The starting design is an 82-residue minibinder that lays its second helix against a DUF7448 domain-containing protein from Enterococcus. The structures and binding effects described here all come from prediction, so they are plausible guesses and not measurements.

The target, possibly one domain of the full protein: MWKDYVSLKELKKDLIFKKIVEWSESELILEDGTKLEVVCSEYDCCAYAGGEFKNVKLDAVITDIKIFDKGKRGYNGDGHTSYAEVVVYHNRNEIAKAKCTANDGNGGYYYSVCALKVKDKLCVVTDA

The starting binder: NLELKYEYEEEVNGVKVKVRLYGEKHIIIDDINGKEILRVEKTKEELKDFSLDLVENPEKYGITEEEAFIARKLIQRIIRKI

Along helix 2, the binder's Glu66 and Phe69 rest against target Tyr109, while Arg72, Gln76 and Ile79 between them cover target Tyr111 and Trp2. Binder Lys73, Arg77 and Arg80 form salt bridges with acidic target residues. From outside this helix, the binder's Lys48 touches target Trp2, Glu10 pairs with target Lys72, and Val12 and Asn13 meet the target loop at Gly107 and Gly108.

Each step makes one mutation in the reference, meaning the best design so far.

## Step 1: R80K

If R80K is tested, it should come out behind the starting design. Arg80, near the end of helix 2, lies against target Tyr5, Val113 and Val124 and forms salt bridges with Glu42 and Asp127. With lysine, the binder cannot be placed reliably. The charge is unchanged, which suggests that arginine's longer reach and broad guanidinium tip matter here. Arg80 stays.

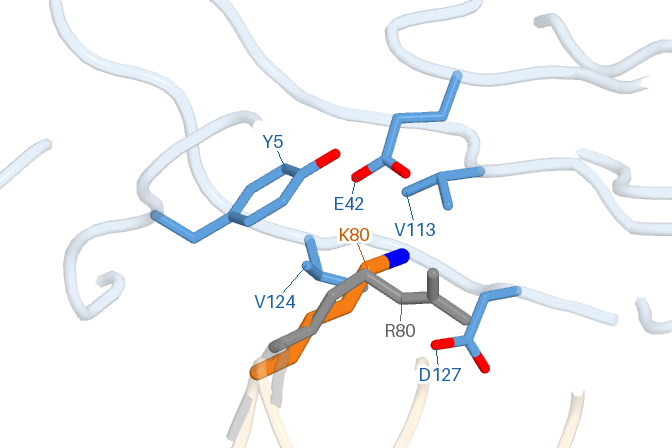
R80K laid onto the earlier pose, with the old side chain in gray, the new one in orange, and target Tyr5, Glu42, Val113, Val124 and Asp127 in blue. Throughout, dashed lines are the polar contacts of just the one model drawn; only those that persist from model to model count as bonds in the text.

## Step 2: G14A

Computed against the reference, G14A is positive for binding. This is a binder loop position where neither glycine nor alanine keeps in touch with the target, so the contacts don't explain the gain. Alanine allows fewer backbone shapes and may steady the loop. G14A is carried forward.

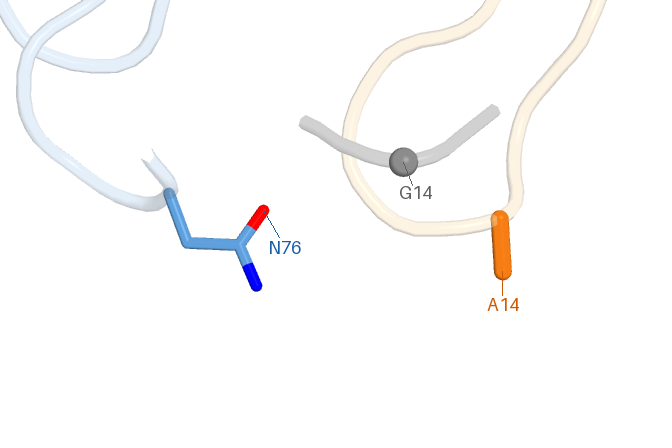
G14A, shown with target Asn76.

## Step 3: F69A

F69A, applied to this binder, is predicted to yield a much looser complex. Phe69 on helix 2 sets its ring against target Tyr109, and cutting it back to a methyl group leaves no dependable binding arrangement. The tyrosine probably needs a broad nonpolar partner, which alanine is too small to be. The reference keeps Phe69.

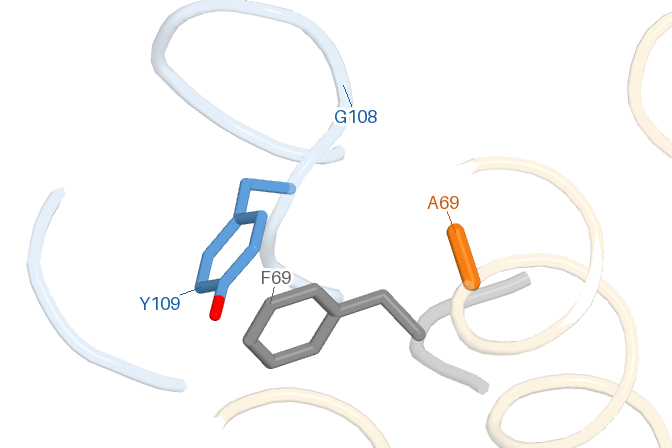
F69A beside target Gly108 and Tyr109.

## Step 4: Q76R

Against the target, the Q76R variant is expected to perform better than the reference. Gln76 on helix 2 leans on target Trp2 and Tyr111. Arginine keeps that packing and adds a salt bridge to target Glu42. The likely advantage is a side chain long enough to lie along the rings and still bring a positive charge to the acid.

Elsewhere, binder Val12 gains contact with target Tyr109, and binder Asn13 and Glu66 hydrogen-bond to it. Binder Arg77 moves clear of the like-charged target Lys72 and loses its packing against Asp127, while binder Arg80 lets go of target Val124. Q76R joins G14A in the reference.

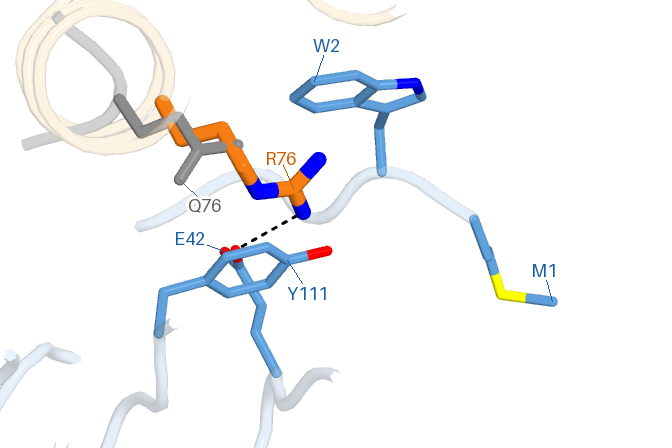
Q76R among target Met1, Trp2, Glu42 and Tyr111.

## Step 5: R72T

Put to the test, R72T should fall behind the reference. The binder's Arg72, on helix 2, now forms a salt bridge with target Asp44 as well as resting on Tyr111. Threonine is short and neutral and makes no lasting contact, which probably accounts for the drop.

Binder Glu66 also loses its hydrogen bond to target Tyr109, and binder Arg80 trades packing against target Asp127 for Val124. The mutation is dropped.

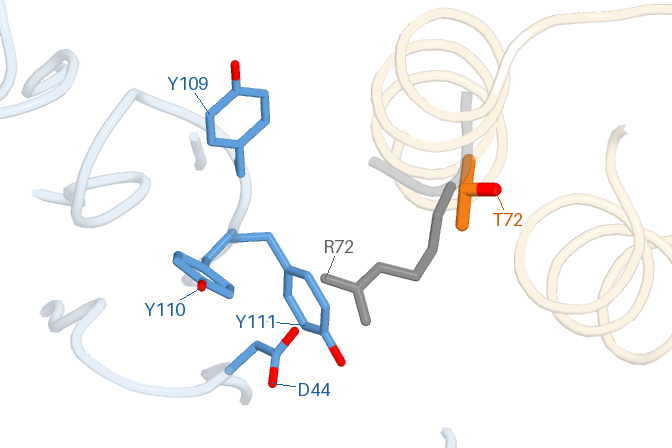
R72T with target Asp44, Tyr109, Tyr110 and Tyr111.

## Step 6: K48I

The computed outcome for K48I is negative for binding compared with the reference. Lys48 on helix 1 touches target Trp2, and so does isoleucine. Meanwhile binder Lys73 gains contact with target Tyr111, and binder Glu66 loses its hydrogen bond to target Tyr109.

These changes offer no clear explanation. A flexible, charged side chain may simply suit the spot better than a branched, oily one. Lys48 is retained.

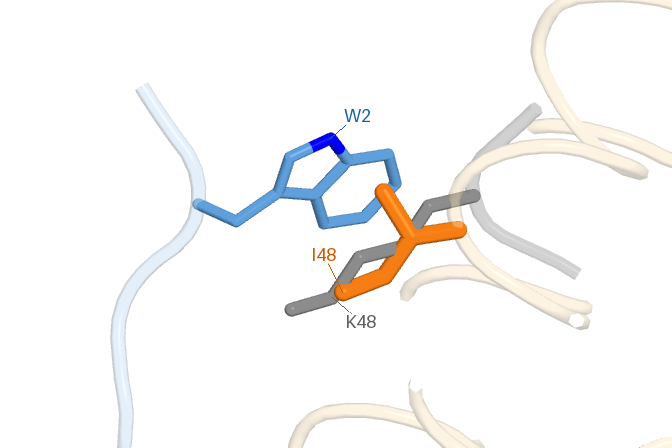
K48I next to target Trp2.

## Step 7: R72Y

Applying R72Y yields a far looser binder in the prediction. The arginine's salt bridge to target Asp44 and its contact with Tyr111 give way to a complex too uncertain to interpret. A ring might seem a natural neighbor for the target's tyrosines, but both small threonine and bulky tyrosine fall short at this helix 2 position. That points to a need for positive charge on a long, flexible arm, and Arg72 stays.

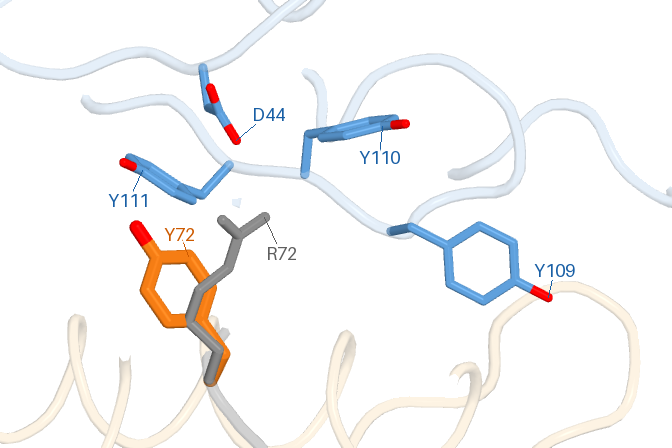
R72Y laid onto the earlier pose, with target Asp44, Tyr109, Tyr110 and Tyr111.

## Step 8: T43D

The T43D variant is predicted to outperform the reference against the target. Neither threonine nor aspartate engages the target from this binder loop, and the contacts don't account for the improvement. The new charge might act at a distance, or the aspartate might stabilize the start of helix 1.

Binder Val12 actually loses its contact with target Tyr109, and binder Asn13 and Glu66 lose their hydrogen bonds to it, so those interactions appear dispensable. T43D is carried forward with G14A and Q76R.

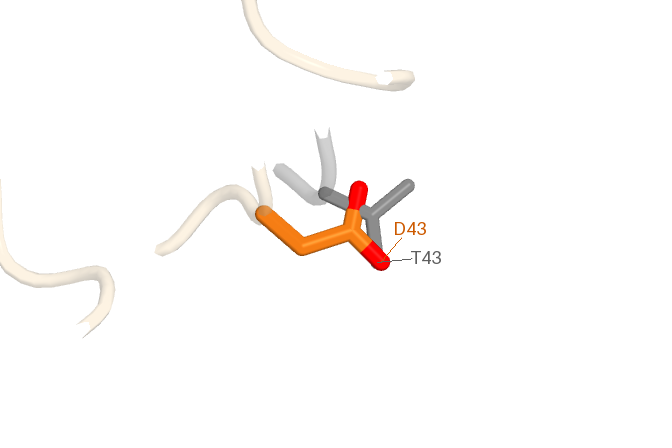
T43D, with no target residue close enough to draw.

## Step 9: E10D

If E10D is tested, it should land far behind the reference. Glu10 on strand 1 forms a salt bridge with target Lys72, despite sitting near the like-charged target Asp104. Aspartate holds no stable contact, and a new hydrogen bond from binder Asn13 to the backbone of target Gly108 doesn't make up the difference. It has the same charge but is one methylene shorter, so reach is the likely problem. Glu10 is kept.

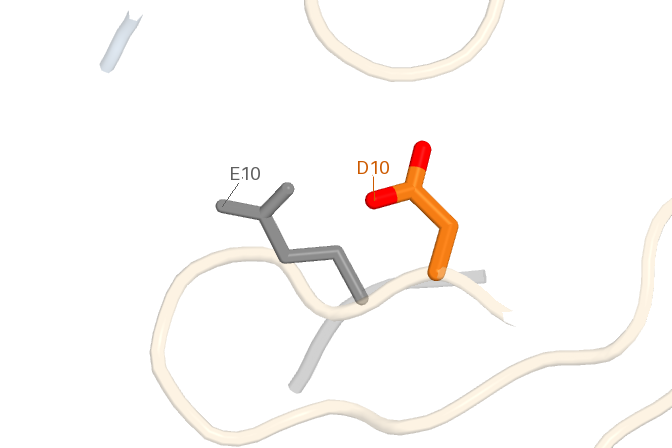
E10D, with the old binder laid onto the new pose and no target residue near enough to show.

## Step 10: R80Y

Computed against the reference, R80Y is strongly negative for binding. From helix 2, Arg80 presses against target Tyr5, Val113 and Asp127 and pairs its charge with Glu42 and Asp127. The tyrosine variant finds no convincing placement. Tyrosine offers bulk without charge and lysine offers charge in a different shape, so this site seems to want arginine's combination of charge and shape. The reference is unchanged.

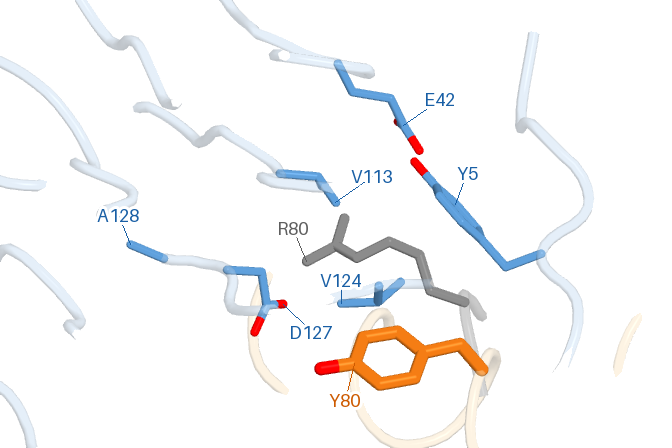
R80Y among target Tyr5, Glu42, Val113, Val124, Asp127 and Ala128.

## Step 11: I27L

I27L yields a binder predicted to be equivalent to the reference. The position is on strand 3, and neither residue has a persistent contact with the target. Binder Arg80 loses its packing against target Asp127, at no evident cost. A swap between similar hydrophobic residues outside the interface seems tolerated, but it brings no gain and isn't kept.

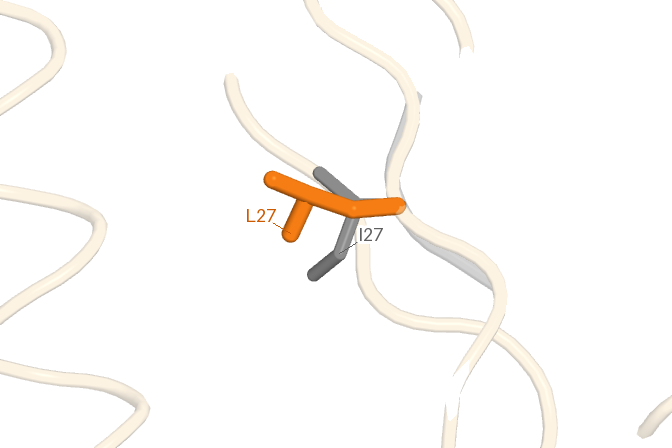
I27L, with no target residue within drawing distance.

## Step 12: E66K

Against the target, the E66K variant is expected to perform far worse than the reference. Glu66, early in helix 2, rests against target Tyr109, whereas lysine finds no steady partner. The binder shifts on the target, and its Arg72 loses a hydrogen bond to the backbone of target Tyr109 along with its packing against Tyr111.

Glu66 has no salt bridge to the target to lose, so the harm may be indirect: another positive charge on an already basic helix could disturb how it sits. Glu66 stays.

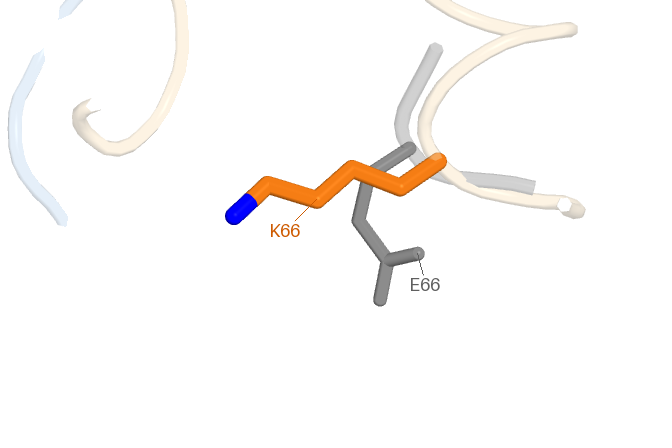
E66K, with the old binder laid onto the new pose and no target residue close enough to appear.

## Step 13: F50L

In a test, F50L should come out level with the reference. Phe50 is on helix 1, and neither it nor leucine makes sustained contact with the target. Leucine is smaller but still hydrophobic, and presumably fills the ring's role within the binder well enough. The reference keeps Phe50.

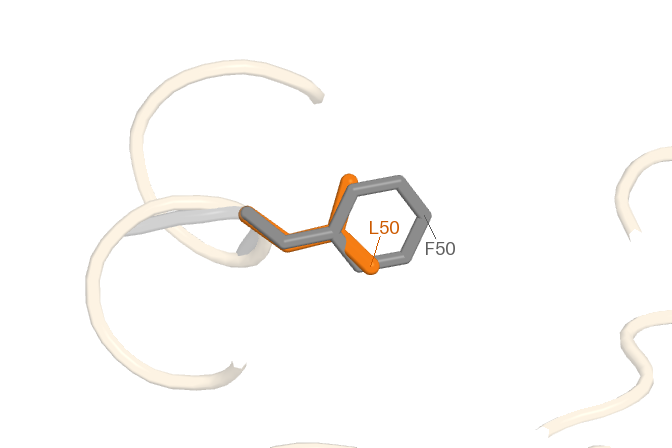
F50L, with no target residue near enough to draw.

## Step 14: E24D

The computed outcome for E24D is flat for binding relative to the reference. Neither acid holds on to the target from this binder loop, and renewed contact between binder Val12 and target Tyr109 brings no clear benefit. The same shortening is costly at position 10, probably because that glutamate has a partner to reach. E24D is not adopted.

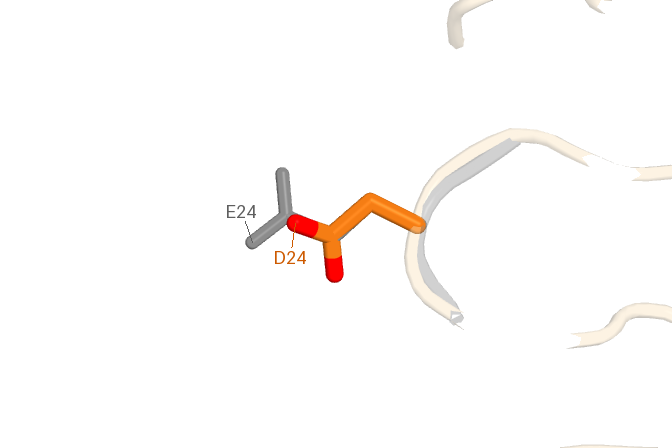
E24D, with no target residue close enough to show.

## Step 15: R76F

R76F, applied to this binder, yields much looser predicted binding. Arg76 on helix 2 lies against target Trp2 and Tyr111, hydrogen-bonds to Tyr111 and forms a salt bridge with Glu42. Phenylalanine keeps the ring contacts but loses the polar ones. Binder Ile79 also comes away from target Trp2, and binder Arg80 loses its packing against target Asp127.

Glutamine, arginine and phenylalanine all touch the same rings, so arginine's lead most likely comes from its charged, hydrogen-bonding tip. Arg76 stays.

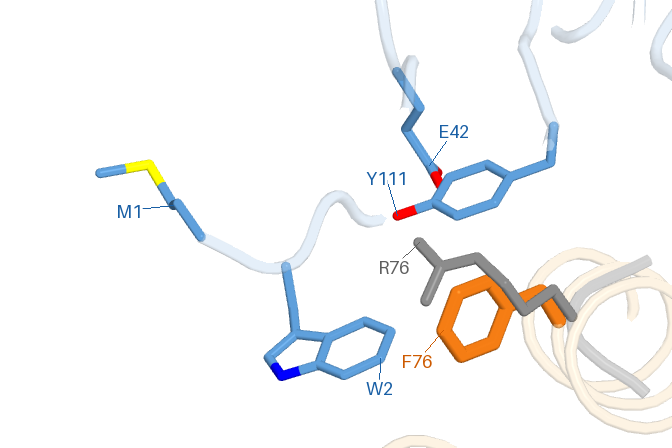
R76F among target Met1, Trp2, Glu42 and Tyr111.

## Step 16: E10F

The E10F variant is predicted to perform far worse against the target than the reference. It removes the strand 1 carboxylate that pairs with target Lys72, and the binder's placement becomes uncertain. Any relief from repulsion by target Asp104 is apparently outweighed. Together with E10D, this suggests that the position needs both negative charge and length. Glu10 remains.

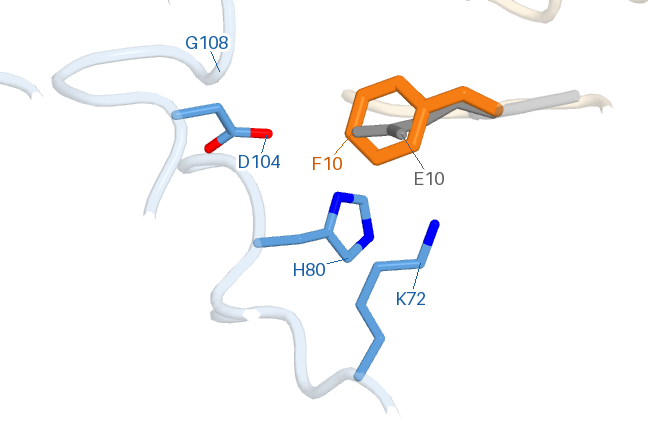
E10F laid onto the earlier pose, with target Lys72, His80, Asp104 and Gly108.

## The final design

The best design is the one from step 8, carrying G14A, T43D and Q76R. It is predicted to bind far better than the start, and its interface is modelled with confidence.

Its sequence: NLELKYEYEEEVNAVKVKVRLYGEKHIIIDDINGKEILRVEKDKEELKDFSLDLVENPEKYGITEEEAFIARKLIRRIIRKI

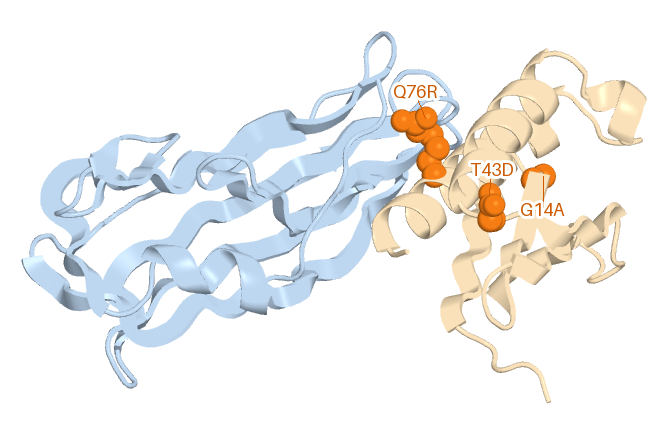
The whole final complex, with the target in pale blue, the binder in pale orange, and the side chains changed by G14A, T43D and Q76R as orange spheres.

## What this target wants

The predictions favor a helix whose long, basic side chains lie across the target's aromatic residues and end at its acids. Arginine is the best residue tried at binder positions 72, 76 and 80. Arg72 reaches target Asp44, Arg76 reaches target Glu42, and Arg80 spans target Glu42 and Asp127. The predictions also favor a large ring at binder position 69 and glutamate at 66, both against target Tyr109, along with lysine at 48 beside target Trp2 and glutamate at 10 to reach target Lys72.

Other modelled contacts are never probed by mutation. Binder Lys44, Lys73 and Arg77 pair with target Asp4, Asp104 and Asp127 respectively, binder Ile79 touches target Trp2, and binder Asn13 hydrogen-bonds to the backbone of target Gly77. Outside the contact surface, Ala14 and Asp43 in the binder's loops are favored for unclear reasons, while conservative swaps at 24, 27 and 50 make little difference.

On these predictions, the things to avoid are shortening a side chain that forms a salt bridge, replacing a charged interface residue with an aromatic or oily one, trimming away the ring at position 69, and reversing the charge at 66.